The target is the LigA subunit of the aromatic-ring opening dioxygenase LigAB, from Alcaligenaceae.

Target sequence: MRETDVTQFLIDITRGQLKQAYAEDSQQVIAASPLSEAMRAAVREQDIAALWLAGVSPMALLYFARLCGWSMERYYACIGEAELTKADQAGSVSEARREPLQKRR

Starting minibinder: GEPISPERLQELLMAFWNSPNFQRLMAEAAKKGVSLKELVKALWEMLDAIEKLEDQGITEEEISRIFQKAYERMEALVNQ

Modelled complex:
């Protein structure tokens, strides 16, 4: 599985051809997807942090968080916590401060 | 102007997100330590503006103006 495949899937369910089908039966659309089971589980559980850490496009994640009914504040708090957890696990060797949407502090 | 199809809107959104200008601004924001909150707010509000117009049929002129405003807002953030 590649992050571009997850990115495209999230675009398809939020703004593309799968939008209506997902709204009617999200379980079935996820099950039929070409995603890995780990990524299917993350989508199923609305685990935005897991998707972010997997390298999914920040744009697709913005659409997905909005589809899930998240507030803007919830979204940026979630992403910020994911980046702090990543930095702690990497023992500060990680470049947590460099990437625009992932490490903007 | 004529409302664009949902498929065309998706194409324009993907072009915006993949554009060199957007990616340059994101890289500059990271380098300068622009607040994650302010950057997310700019993009979130761009999506709000698009959604408000989608129900009545958004035109290419309208989406172009929304993208331009988002670029200007991001540019202001990275340039102070």
């Amino acid at each position: 599985m590649r992050e571009t495949d997850v990115t495209q899937f999230l675009i398809d369910i939020t703004r593309g051809q799968l939008k209506q089908a997902y709204a009617e039966d999200s379980q079935q659309v996820i099950a039929a997807s070409p995603l890995s089971e780990a990524m299917r589980a993350a989508v199923r559980e609305q685990d935005i942090a897991a998707l972010w850490l997997a390298g999914v496009s920040p744009m697709a994640l913005l659409y997905f968080a909005r589809l899930c009914g998240w507030s803007m504040e919830r979204y940026y708090a979630c992403i910020g916590e994911a980046e702090l957890t990543k930095a702690d696990q990497a023992g500060s060797v990680s470049e947590a401060r460099r990437e625009p949407l992932q490490k903007r502090r | 102007g004529e409302p664009i199809s949902p498929e065309r809107l998706q194409e324009l959104l993907m072009a915006f997100w993949n554009s060199p200008n957007f990616q340059r601004l994101m890289a500059e924001a990271a380098k300068k330590g622009v607040s994650l909150k302010e950057l997310v707010k700019a993009l979130w509000e761009m999506l709000d503006a698009i959604e408000k117009l989608e129900d009545q049929g958004i035109t290419e002129e309208e989406i172009s103006r929304i993208f331009q405003k988002a670029y200007e807002r991001m540019e202001a953030l990275v340039n102070q």

All structures and effects on binding described here are computed, and none has been measured in the lab.

What happens when the binder takes on G33R and E51N? The mutant ranks worse than the starting design. Glu51, on the binder's third helix, forms a salt bridge with the target's Arg66, which the shorter, neutral Asn51 only grazes. Loop position 33 has no lasting contact either way. The lost bridge is a plausible cause, but the pose also shifts, and either mutation could be responsible.

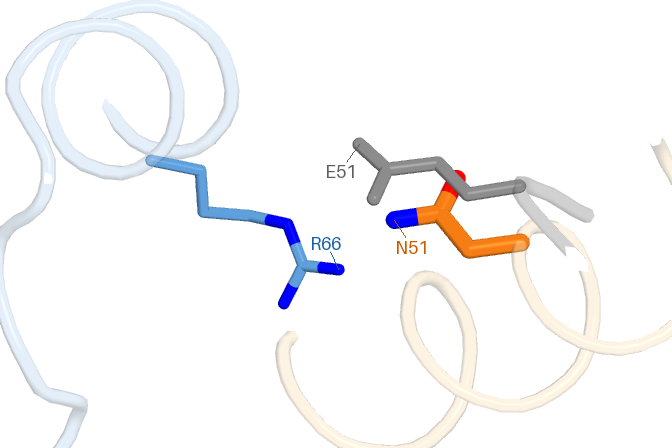
E51N beside target Arg66, with the old side chain in gray, the new one in orange and the target in blue. These views use one predicted model apiece and draw its polar contacts as dashes; the description keeps to bonds found in a majority of the models.

How does G33E fare alone? It underperforms the starting design in silico. Neither side chain holds on to the target, yet the binder shifts: its Leu13 leaves target Arg15 and its Trp44 leaves Trp70, while its Leu47 gains Leu62. Perhaps the loop relies on glycine's backbone flexibility.

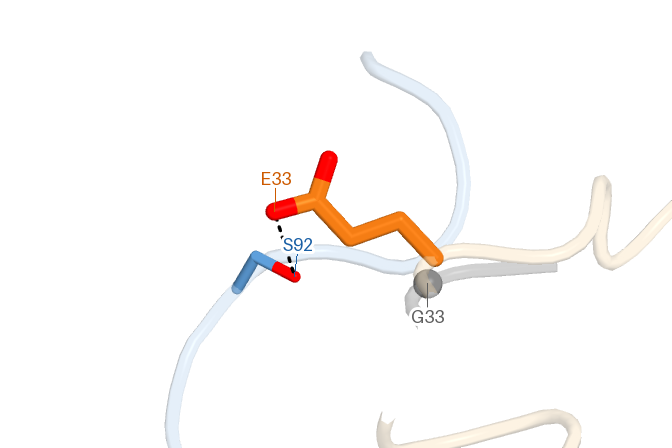
G33E and target Ser92, with the old binder laid onto the new pose.

What about M14S with E54N? Predicted affinity falls sharply. In the starting design, Met14 on the first helix rests against the target's Ile11 and Met59, and Glu54 on the third pairs with its Arg15. The mutant cannot be placed reliably on the target, which could reflect the loss of nonpolar bulk, of charge, or of both.

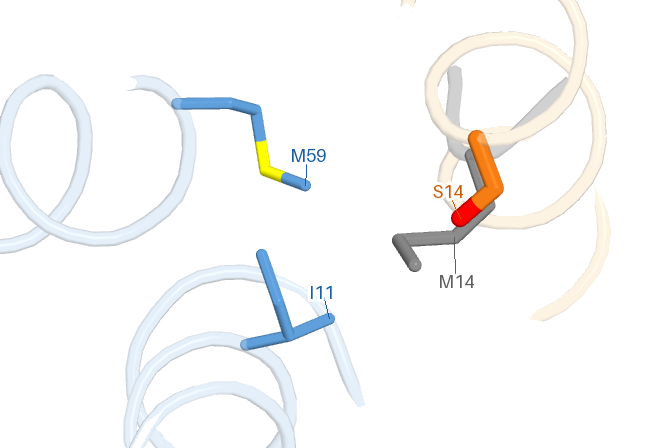
M14S near target Ile11 and Met59, with the mutant laid onto the earlier pose.

Does side-chain length matter in E51D and E54D? This mutant ranks far worse than the start. Both aspartates still form salt bridges, Asp54 with the target's Arg15 and Asp51 with both Arg15 and Arg66. However, the pose moves and binder Trp44 loses target Trp70, although binder Leu47 picks up Met59 and Leu62. The shorter acids may reach their partners only at a cost to the overall fit.

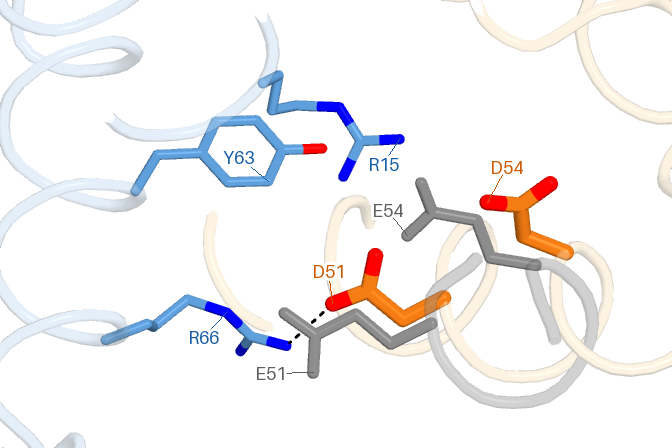
E51D and E54D with target Arg15, Tyr63 and Arg66.

How do K41I and W44F affect the design? They are predicted to weaken binding greatly. On the binder's third helix, Lys41 lies against target Met72, while Trp44 spreads across Leu62, Arg66, Trp70, Ser71, Met72 and Tyr75. No trustworthy pose emerges for the mutant. Phenylalanine probably underfills that broad site, though its effect cannot be separated from that of K41I.

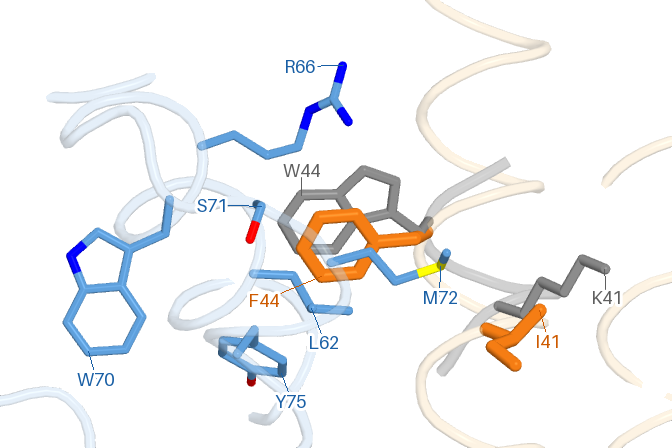
W44F and K41I with target Leu62, Arg66, Trp70, Ser71, Met72 and Tyr75.

What does E54D do by itself? It is far inferior to the start by the score. Where Glu54 bridges to the target's Arg15, the aspartate mutant has no dependable placement at all. Since the charge is the same, glutamate's extra reach seems to matter, and this mutation may also account for the result with two aspartates.

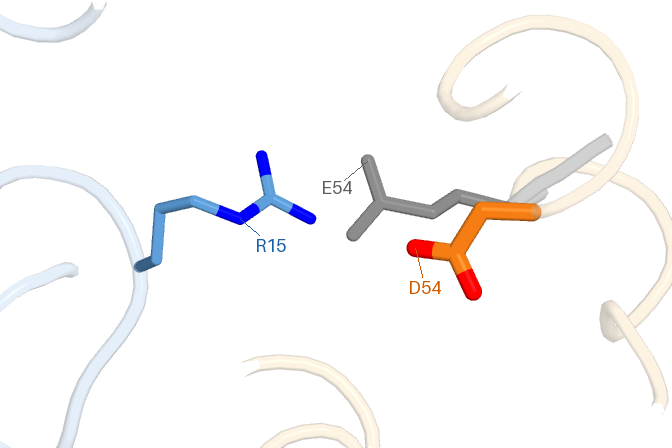
E54D and target Arg15, with the mutant laid onto the earlier pose.

Where do L36E, K37I and E54K lead? Predicted affinity drops steeply. Binder Leu36 and Lys37 originally sit against the target's Ile79 and Tyr76, respectively, and the mutant's position is uncertain. A charge beside nonpolar Ile79 and a lysine facing the target's positive Arg15 both look unfavorable, but no single mutation is isolated.

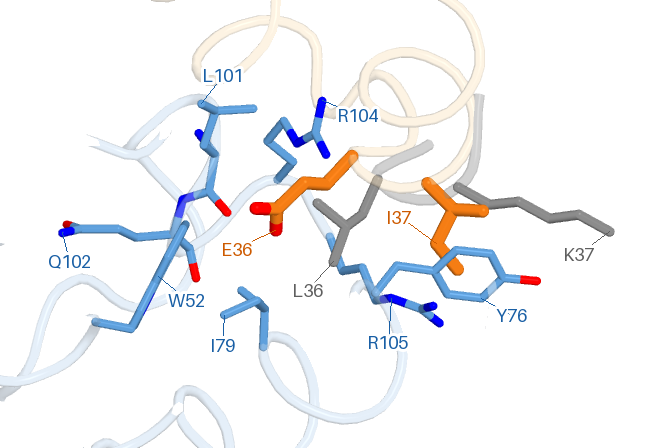
L36E and K37I laid onto the earlier pose, with target residues including Trp52, Tyr76 and Ile79.

Does I4L make a difference? It outperforms the starting design in silico and becomes the running best. Position 4 lies in a loop near the binder's N-terminus and makes no persistent contact with the target as either isoleucine or leucine. The contacts do not explain the gain.

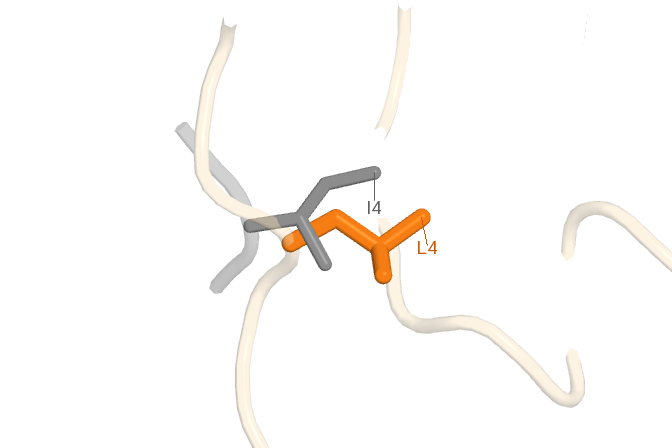
I4L, with no target residue close enough to draw.

What follows from adding L47I and D48Q? The mutant ranks worse than the running best. On the third helix, Ile47 keeps leucine's contacts with target Tyr63 and Arg66 and adds Met59 and Leu62, but Gln48 merely brushes Arg66, with which Asp48 forms a salt bridge. Some packing is gained elsewhere, while binder Met14 loses Met59 and binder Trp17 loses both Leu62 and a hydrogen bond to Tyr63. The new packing apparently fails to repay these losses.

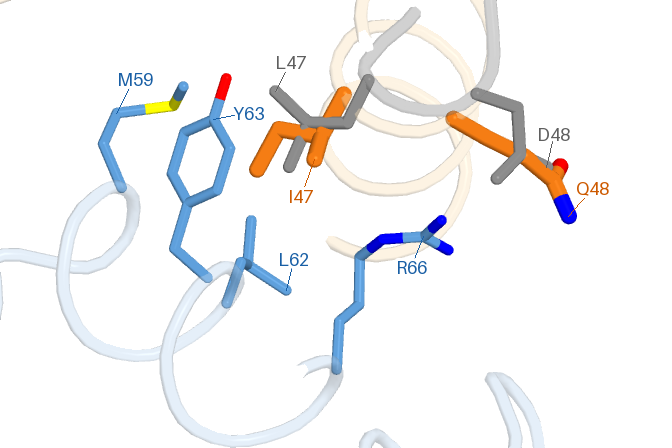
L47I and D48Q with target Met59, Leu62, Tyr63 and Arg66.

How does the first helix respond to L9V and M14Q? Predicted affinity rises, and both mutations join I4L in the running best. Position 9 only skims the target's Arg15 before and after, and Gln14 touches Ile11 and Met59 more lightly than methionine does. The gains appear nearby: target Tyr63 trades its hydrogen bond with binder Trp17 for one with Gln10 and also meets binder Leu13, while Trp17 settles against target Pro58. This rearrangement may be the benefit, whichever mutation drives it.

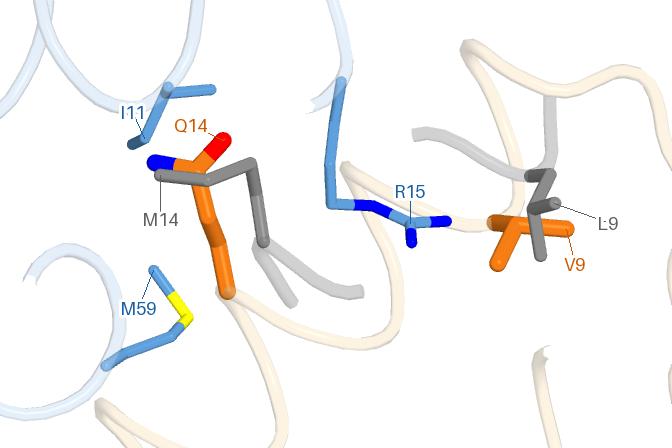
M14Q and L9V with target Ile11, Arg15 and Met59.

And Q10H, on the same helix? It is inferior to the running best by the score. Gln10 lies against the target's Ile11 and Arg15 and hydrogen bonds to Arg15 and Tyr63, whereas His10 retains only the Ile11 contact. A rigid ring probably cannot position its polar atoms as the flexible glutamine does.

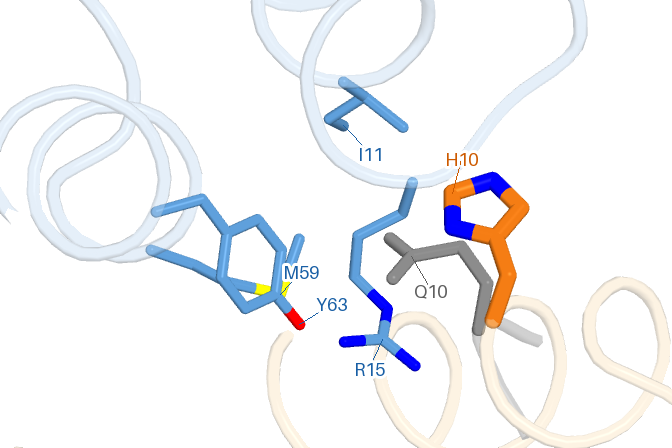
Q10H with target Ile11, Arg15, Met59 and Tyr63.

What is the effect of L36N, K41L and L43Q? The mutant underperforms by a wide margin in silico. In the running best, these third-helix positions cover the target's Ile79, Met72 and Leu62, respectively, but the mutant yields no convincing complex. Replacing leucines with polar amides likely spoils the hydrophobic face, and K41L may also contribute.

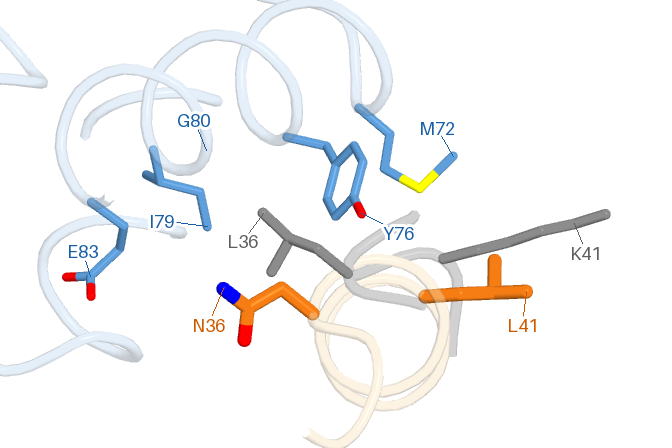
L36N and K41L with target Met72, Tyr76, Ile79, Gly80 and Glu83.

How do Q10E, L13M and L39T fare together? They are predicted to strengthen binding, and all three enter the running best. Glu10 keeps the contact with target Ile11 and the hydrogen bond to Tyr63, leans against that tyrosine, and forms a salt bridge with Arg15 in place of a hydrogen bond. Met13 stays on Tyr63 but gives up Arg15, and position 39 on the third helix has no stable target contact either way. A glutamine-shaped residue with a complementary charge is an appealing explanation, though Q10E is not tested alone.

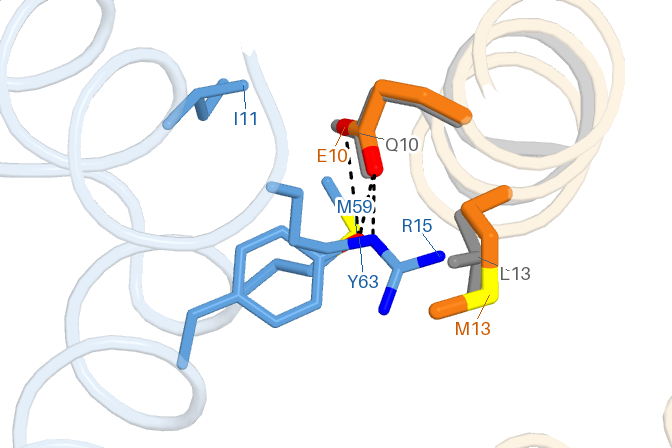
Q10E and L13M with target Ile11, Arg15, Met59 and Tyr63.

What comes of exchanging aromatics with W17Y? The mutant ranks far worse than the running best. Trp17 covers the target's Pro58 and Met59, whereas Tyr17 meets Ile11 and Met59 in a shifted pose. Binder Glu10 loses its hold on Tyr63, and binder Trp44 loses a backbone hydrogen bond with Arg66, despite new contacts from binder Met26 and Ala30. The larger tryptophan ring may help seat the whole interface.

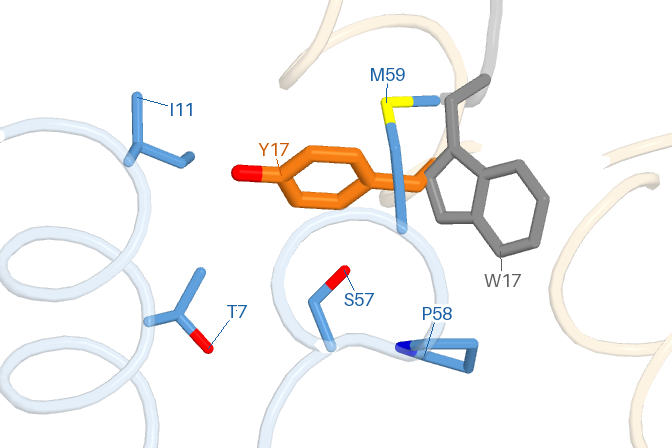
W17Y with target Thr7, Ile11, Ser57, Pro58 and Met59.

What if L43Y is paired with D48Q? Predicted affinity falls a long way. Binder Leu43 normally rests on target Leu62 and Asp48 pairs with Arg66, but this mutant has no reliable pose. Tyrosine may be too bulky here, and glutamine cannot supply the charge. Both mutants containing D48Q rank lower, although each carries another mutation.

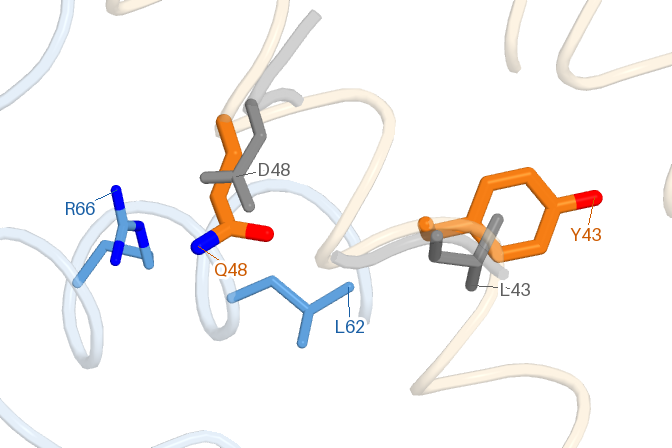
L43Y and D48Q with target Leu62 and Arg66.

How does the combination S35R, L43M and W44F compare? It is far inferior to the running best by the score. Loop residue Ser35 has no regular target partner, while binder Leu43 and Trp44 both touch target Leu62. The mutant's placement is unresolved, as with the earlier W44F mutant, which strengthens the suspicion that this site needs tryptophan without proving it.

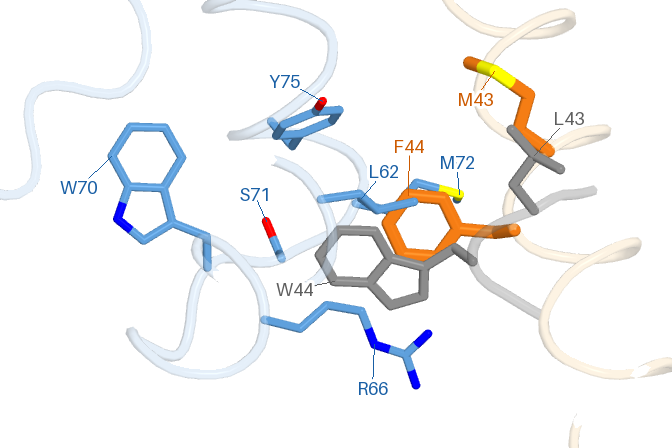
W44F and L43M with target Leu62, Arg66, Trp70, Ser71, Met72 and Tyr75.

What do K41R and D48Y bring? They are predicted to weaken binding severely. Arginine preserves the charge of Lys41, which lies on target Met72, but tyrosine removes the acid that pairs with target Arg66. That makes D48Y the likelier cause, though there is no credible pose in which to check.

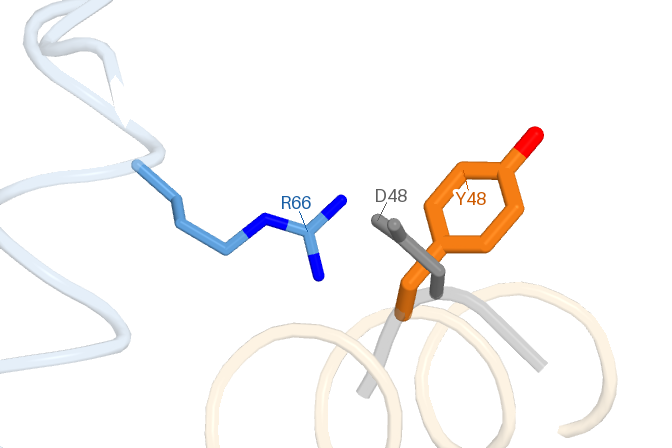
D48Y beside target Arg66.

The best design overall carries I4L, L9V, Q10E, L13M, M14Q and L39T. It ranks far better than the start, and its interface is predicted with confidence.

Final sequence: GEPLSPERVEELMQAFWNSPNFQRLMAEAAKKGVSLKETVKALWEMLDAIEKLEDQGITEEEISRIFQKAYERMEALVNQ

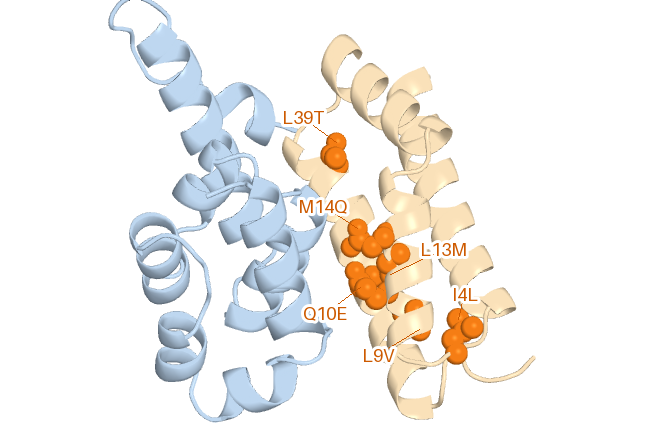
The final complex, with the target in pale blue, the binder in pale orange and the side chains that differ from the start as orange spheres.

Against this target, the predictions favor a hydrophobic face bordered by acids. On the binder's third helix, Trp44 fills the broad site around the target's Leu62, Met72 and Tyr75. Binder Leu36, Val40, Leu43 and Leu47 supply aliphatic packing, while Lys37 and Lys41 lie along target Tyr76 and Met72. The target's Arg66 is met by Asp48 and Glu51, and its Arg15 by Glu10 and Glu54, with glutamate's full length preferred at position 54.

On the first helix, the predictions favor tryptophan at position 17, over the target's Pro58 and Met59, and a flexible side chain at position 10 that can hydrogen bond to target Tyr63. Met13 packs against that tyrosine, and position 14 accepts glutamine. Single mutations argue against histidine at 10, tyrosine at 17, glutamate in place of Gly33 and aspartate at 54. Combined mutations suggest, less firmly, that a design should avoid shrinking Trp44, making Leu36 or Leu43 polar, or removing the negative charges that face the target's arginines.